Engineer: The target is late endosomal/lysosomal adaptor and MAPK and MTOR activator 5 from Naegleria, and the binder is a nanobody, numbered sequentially along its chain.

Target: MDESVKQLNQQVQSQEEEILGYCCADNNGFCINSFGNLENNAEATSGYIRGILKRANRLALSNGQSNPVVVVECDSTKYILQSQDNANVCVVRKSSQNNLSSESEQEKE

Starting nanobody: QVQLVESGGGLVQAGGSLRLSCAASGFTGPILLMHWYRQAPGKEREWVAAITVSSSSTHYADSVKGRFTISRDNAKNTVYLQMNSLKPEDTAVYYCNVISDANPYSFNSYWGQGTQVTVSA

What is the site like?

Analyst: It is mostly strands, with the target's Tyr22, Phe35, Val71, Ile80 and Val91 among polar neighbors, and a loop carrying Glu17 and Ile19. All structures and binding effects here are predictions and may be mistaken.

Engineer: What about phenylalanine in place of Tyr105 and tyrosine in place of Phe107, in the binder's CDR3?

Analyst: The pair is predicted to impair binding severely. Originally, Tyr105 rests on the target's Val71, and Phe107 on a patch including Ile80, Val89 and Val91. Moving the hydroxyl between rings leaves no reliable pose, so contacts cannot explain the loss.

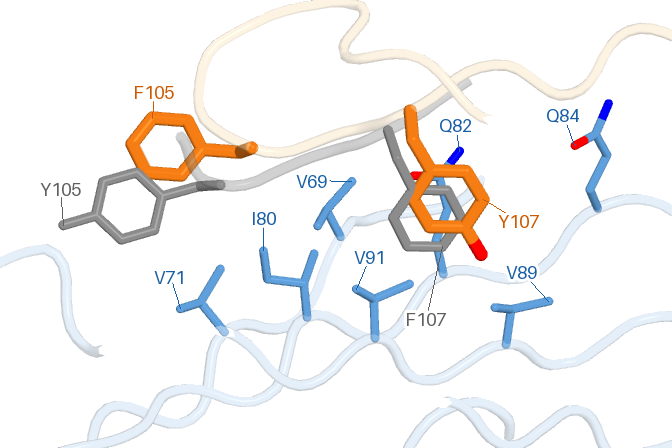
Phenylalanine in place of Tyr105 and tyrosine in place of Phe107 near target Val71 and Ile80, with old side chains gray, new ones orange and target residues blue. Dashes in these pictures mark polar contacts in a single prediction; the text goes by what most predictions agree on, which may be fewer bonds.

Engineer: And asparagine in place of Tyr105, with phenylalanine in place of Ser109?

Analyst: This is predicted to improve binding and becomes the best design so far. Asn105 keeps the Val71 contact and adds a hydrogen bond to the target's Lys78. Where serine met only Gln84, Phe109 also covers Gln82 and Val89. The pose shifts, bringing binder Ile99 against target Tyr22. Either mutation could be responsible.

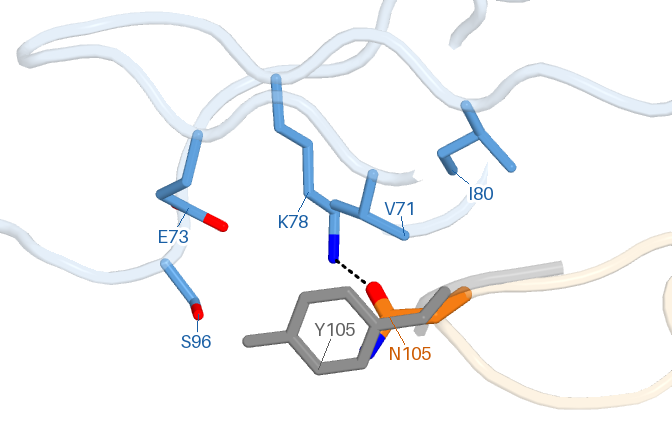
Asparagine in place of Tyr105, near target Val71 and Lys78.

Engineer: Leucine in place of His59 in CDR2, with tyrosine in place of Phe107?

Analyst: The calculation disfavors it. Position 59 trades the target's Phe35 for Asn33, while Tyr107 keeps phenylalanine's contacts. Leaving Phe35 may cost something, as may a hydroxyl on a greasy patch.

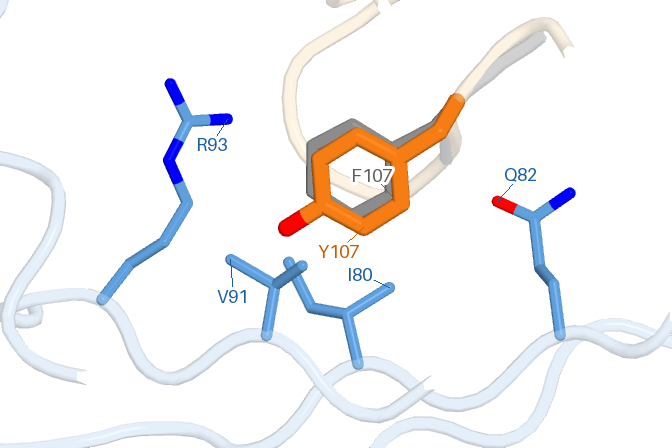
Tyrosine in place of Phe107, near target Ile80, Gln82 and Val91.

Engineer: Methionine in place of His35, in CDR1?

Analyst: That is favored by the calculation and joins the best design so far. Both side chains lie against the target's Tyr22. Flexible, nonpolar methionine probably fits the ring better than polar histidine.

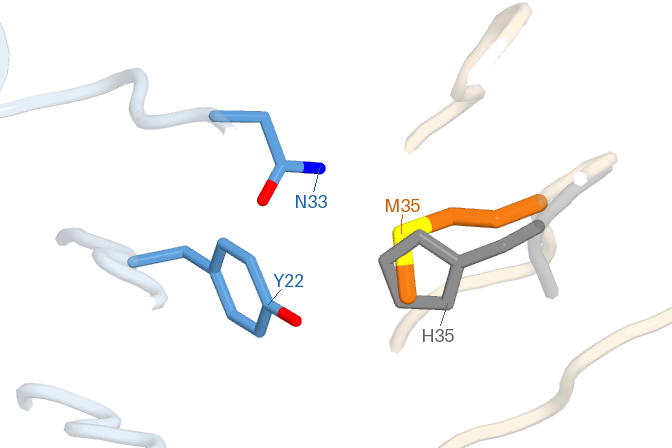
Methionine in place of His35, near target Tyr22 and Asn33.

Engineer: Serine in place of Gly29 in CDR1, and isoleucine in place of Thr52 in CDR2?

Analyst: Predicted binding is essentially unchanged, so neither is kept. Position 29 has no lasting contact either way. Threonine grazed the target's Phe35, whereas isoleucine settles against it and Ile19, but binder Leu33 loses Ile19, perhaps an even trade.

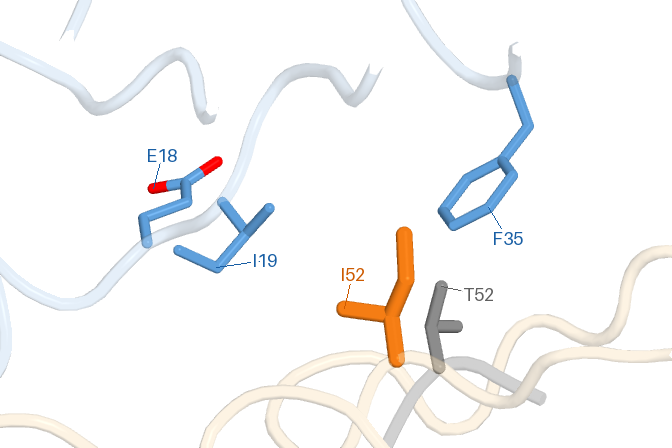
Isoleucine in place of Thr52, near target Ile19 and Phe35.

Engineer: Lysine in place of Leu32 in CDR1, with leucine in place of His59?

Analyst: Together they are predicted to impair binding. Lys32 retains the Ile19 contact and adds a hydrogen bond to the target's Glu17 backbone. Leu59 stays on Phe35, and binder Leu33 loses Ile19. Both designs with Leu59 fall back, casting suspicion on it without isolating it.

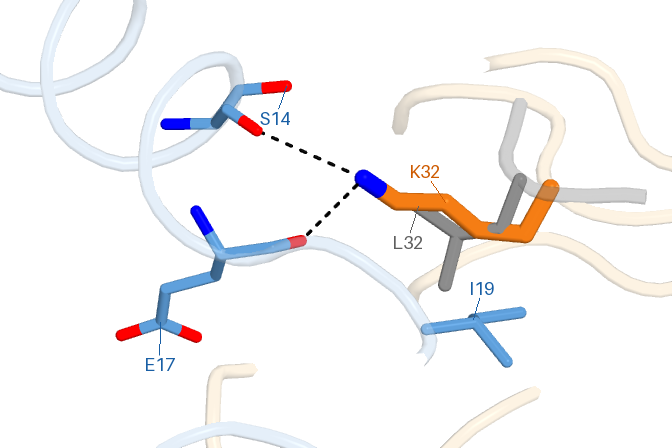
Lysine in place of Leu32, near target Glu17 and Ile19.

Engineer: Arginine in place of Ser54 in CDR2, and isoleucine in place of Pro104 in CDR3?

Analyst: The calculation is indifferent, and neither stays. Serine's hydrogen bond to the target's Glu18 gives way to one from arginine to the Gln15 backbone. Ile104 only brushes Lys78 and Ile80, losing proline's backbone bond to Lys78.

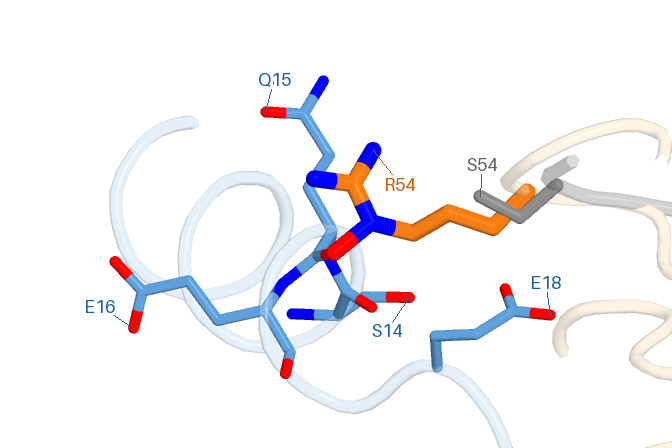
Arginine in place of Ser54, near target Gln15 and Glu18.

Engineer: Serine in place of Gly29 alone?

Analyst: No real change in binding is predicted, and glycine remains. Neither residue engages the target steadily.

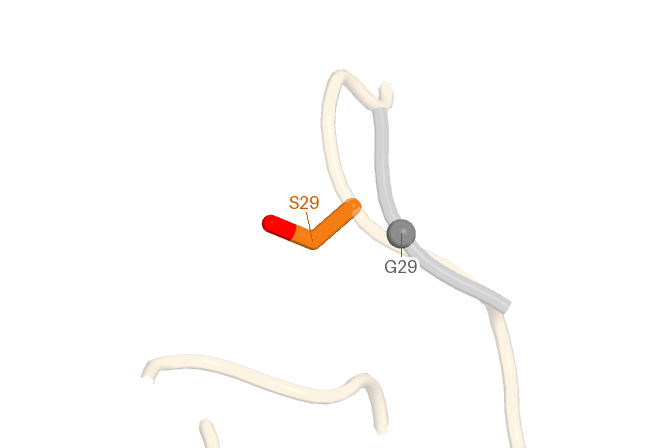
Serine in place of Gly29, with no target residue close enough to draw.

Engineer: Leucine in place of Ile99, in CDR3?

Analyst: It is neutral in the calculation, so isoleucine stays. Isoleucine leans on the target's Tyr22, while leucine only skims Tyr22 and Val91. Close contact here seems dispensable.

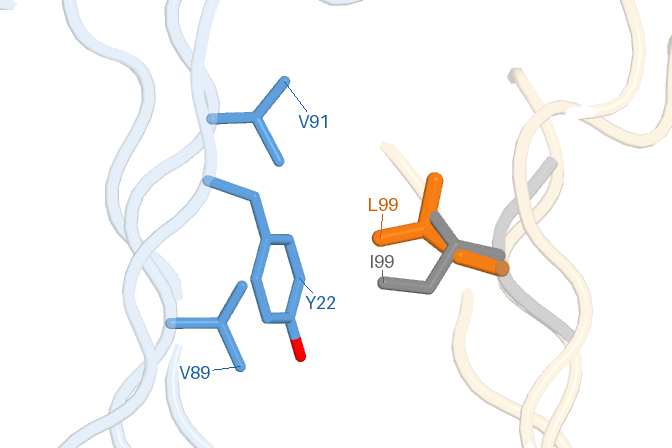
Leucine in place of Ile99, near target Tyr22 and Val91.

Engineer: Glycine in place of Ser54, and serine in place of Phe107?

Analyst: These are strongly disfavored by the calculation. Glycine drops the Glu18 bond. Ser107 retains only Ile80, losing the target's Val89, Val91 and Gln82, including a backbone bond. The pose shifts, and binder Asn105 loses its partners. Since an earlier design gives up the Glu18 bond harmlessly, the missing ring is the likelier cause.

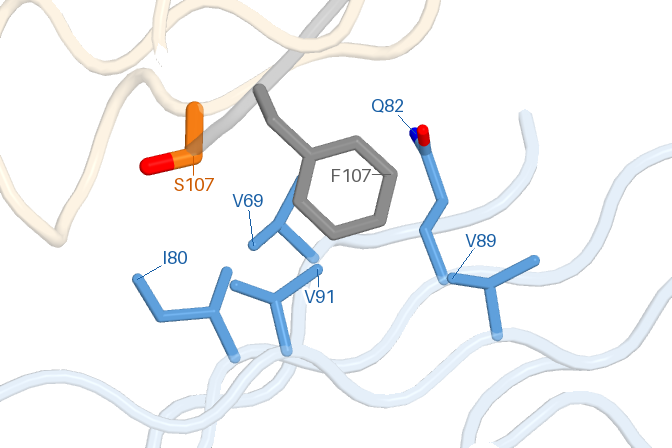
Serine in place of Phe107, near target Ile80, Gln82, Val89 and Val91.

Engineer: Asparagine in place of His59, and threonine in place of Ser106 in CDR3?

Analyst: They are predicted to impair binding greatly. Histidine lay against the target's Phe35, while asparagine hardly reaches it or Ser34. Thr106 meets Val69 as serine did, and binder Leu33 loses Ile19. Weaker Phe35 coverage is plausible, though threonine's branching could also strain the loop.

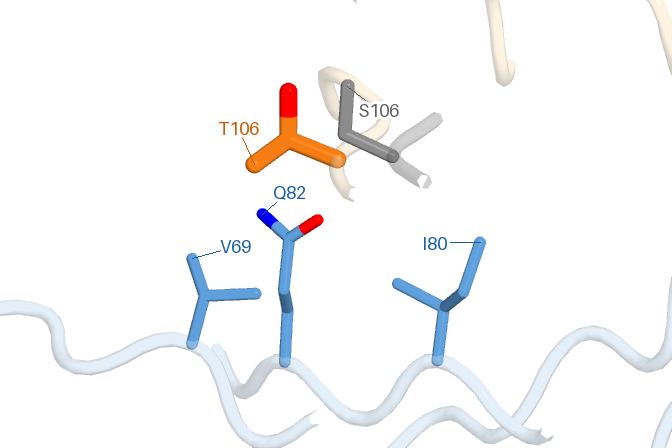
Threonine in place of Ser106, near target Val69, Ile80 and Gln82.

Engineer: Lysine in place of Thr52, and asparagine in place of Phe107?

Analyst: The calculation disfavors this heavily. Lys52 gains closer contact with the target's Phe35 and a bond to the Ile19 backbone. Asn107 keeps Ile80 and Val91 and bonds to the Ile80 backbone, but loses Gln82 and Val89. A small amide probably covers this hydrophobic patch poorly, and burying lysine may add a cost.

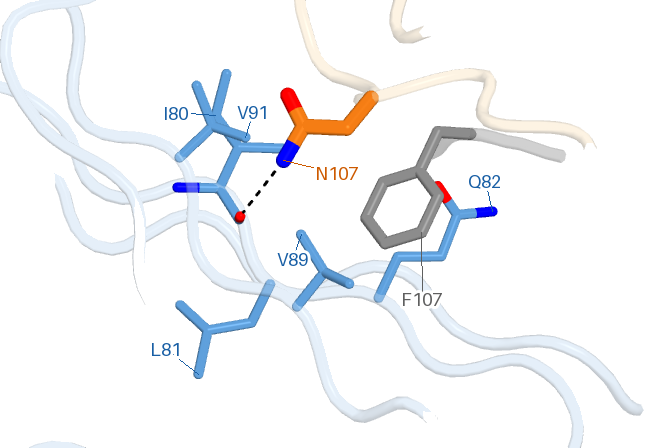
Asparagine in place of Phe107, near target Ile80, Gln82 and Val91.

Engineer: Arginine in place of Ile99, and leucine in place of Asn105?

Analyst: This is predicted to impair binding drastically. No dependable pose emerges, so explanations are tentative. Arginine puts a bulky charge where isoleucine met the target's Tyr22, and leucine cannot make asparagine's bond to Lys78.

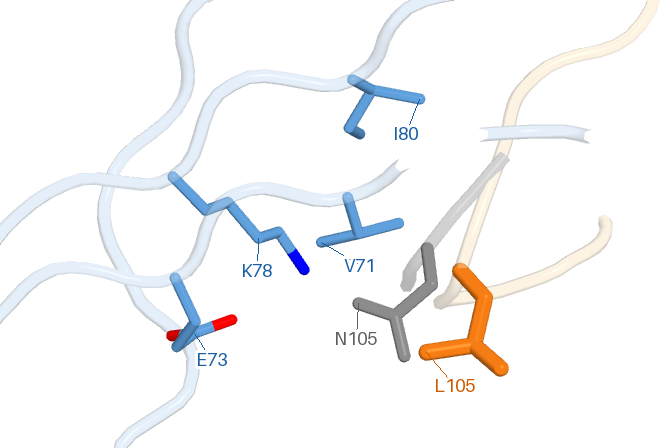
Leucine in place of Asn105, near target Val71 and Lys78.

Engineer: Valine in place of Leu33 in CDR1, with leucine in place of Ile99?

Analyst: Predicted binding holds about level, and neither is adopted. Shorter Val33 keeps the target's Phe35 but loses Ile19 and Tyr22, while Leu99 leaves Tyr22 and just grazes Val91. So Leu33's loss of Ile19 probably does not explain the earlier setbacks.

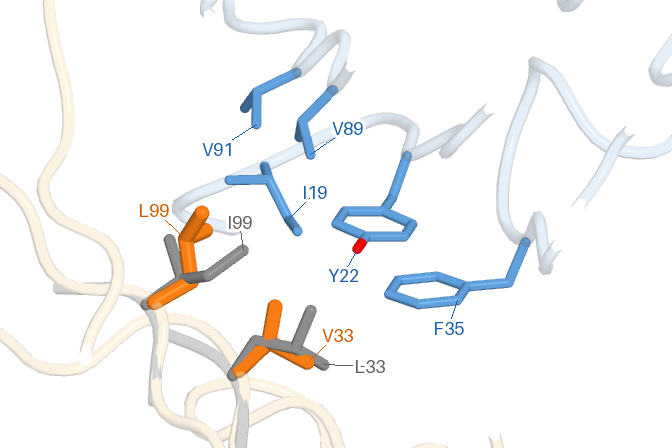
Valine in place of Leu33 and leucine in place of Ile99, near target Ile19, Tyr22, Phe35 and Val91.

Engineer: Serine in place of Gly29, with glutamate in place of Asp101 in CDR3?

Analyst: The pair is predicted to improve binding, and both enter the best design so far. Ser29 still has no steady partner and is neutral alone, which points to Glu101. Like aspartate, it forms a salt bridge with the target's Arg93. Its extra reach may suit that bridge, despite lying near the like-charged Glu17.

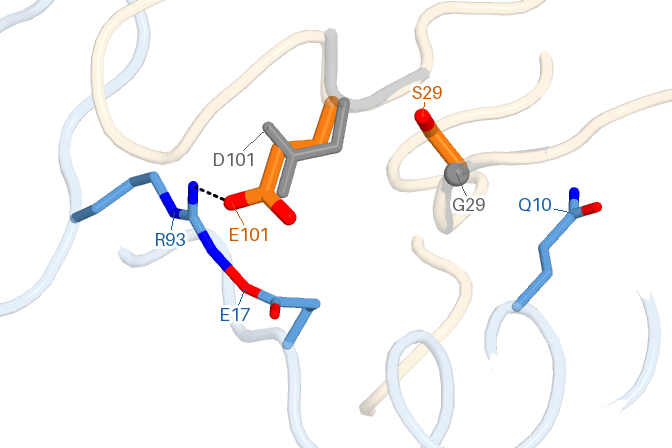
Glutamate in place of Asp101 and serine in place of Gly29, with target Glu17 and Arg93 and the old binder laid onto the new pose.

Engineer: Tyrosine in place of Ile99, and leucine in place of Asn108 in CDR3?

Analyst: This design is disfavored by the calculation. Tyr99 trades the target's Tyr22 for Ile19 and Val91. Position 108, previously free, now meets Val69 and Gln82. But the pose shifts, separating binder Pro104 and Asn105 from Lys78, and Asn105 from Val71, which may outweigh the gains.

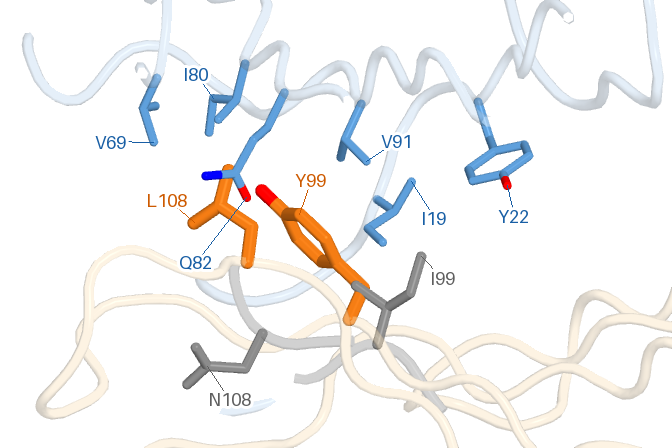
Tyrosine in place of Ile99 and leucine in place of Asn108, near target Ile19, Tyr22, Val69 and Gln82.

Engineer: Glutamine in place of Pro30 in CDR1, and valine in place of Asn105?

Analyst: That is predicted to impair binding. Glutamine scarcely meets the target's Glu17, where proline rested. Valine keeps Val71 but lacks the Lys78 hydrogen bond, again suggesting that bond matters, though Gln30 may contribute.

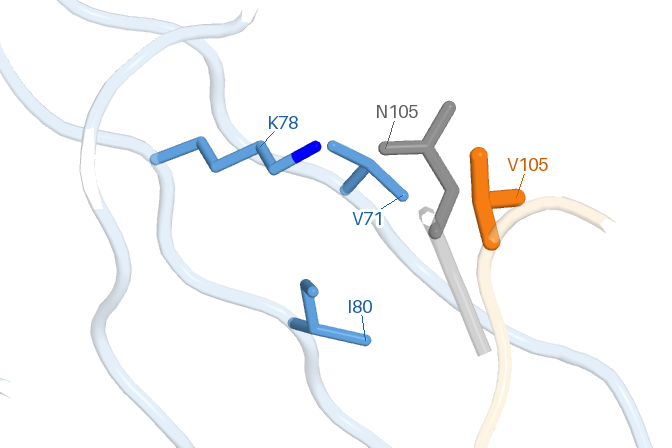
Valine in place of Asn105, near target Val71 and Lys78.

Engineer: Tyrosine in place of Pro30, and aspartate in place of Asn103 in CDR3?

Analyst: The calculation shows no clear preference, so neither is kept. Tyrosine rests on the target's Glu17 as proline did. Asp103, like asparagine, only brushes Arg93, forming no salt bridge.

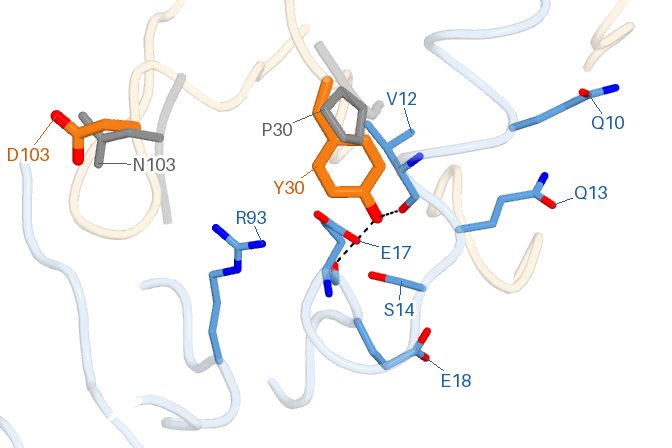
Tyrosine in place of Pro30 and aspartate in place of Asn103, near target Glu17 and Arg93.

Engineer: Which design is best overall?

Analyst: The one carrying Ser29, Met35, Glu101, Asn105 and Phe109. It is predicted to improve binding greatly over the start, with a confidently modelled interface.

Its sequence: QVQLVESGGGLVQAGGSLRLSCAASGFTSPILLMMWYRQAPGKEREWVAAITVSSSSTHYADSVKGRFTISRDNAKNTVYLQMNSLKPEDTAVYYCNVISEANPNSFNFYWGQGTQVTVSA

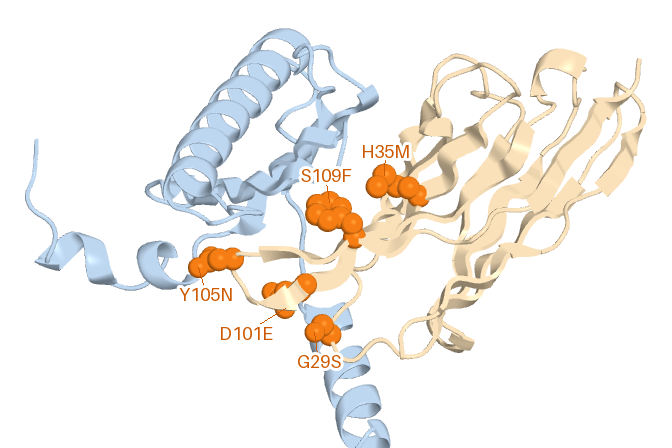
The whole final complex, target pale blue and binder pale orange, with side chains that differ from the start as orange spheres.

Engineer: What does this target want from a binder?

Analyst: The predictions favor CDR3 phenylalanines at 107 and 109, covering the target's Ile80, Gln82, Gln84, Val89 and Val91. They favor a hydrogen-bonding asparagine at 105 for Lys78, glutamate at 101 for Arg93, nonpolar methionine at 35 against Tyr22, and keeping histidine at 59 against Phe35.

Avoid polar replacements at 107, aliphatic ones at 105, arginine or tyrosine at 99, and leucine or asparagine at 59, though each of these warnings rests on paired mutations. Extra contacts elsewhere seem to help little if CDR3 loses its hold around Lys78 and Ile80.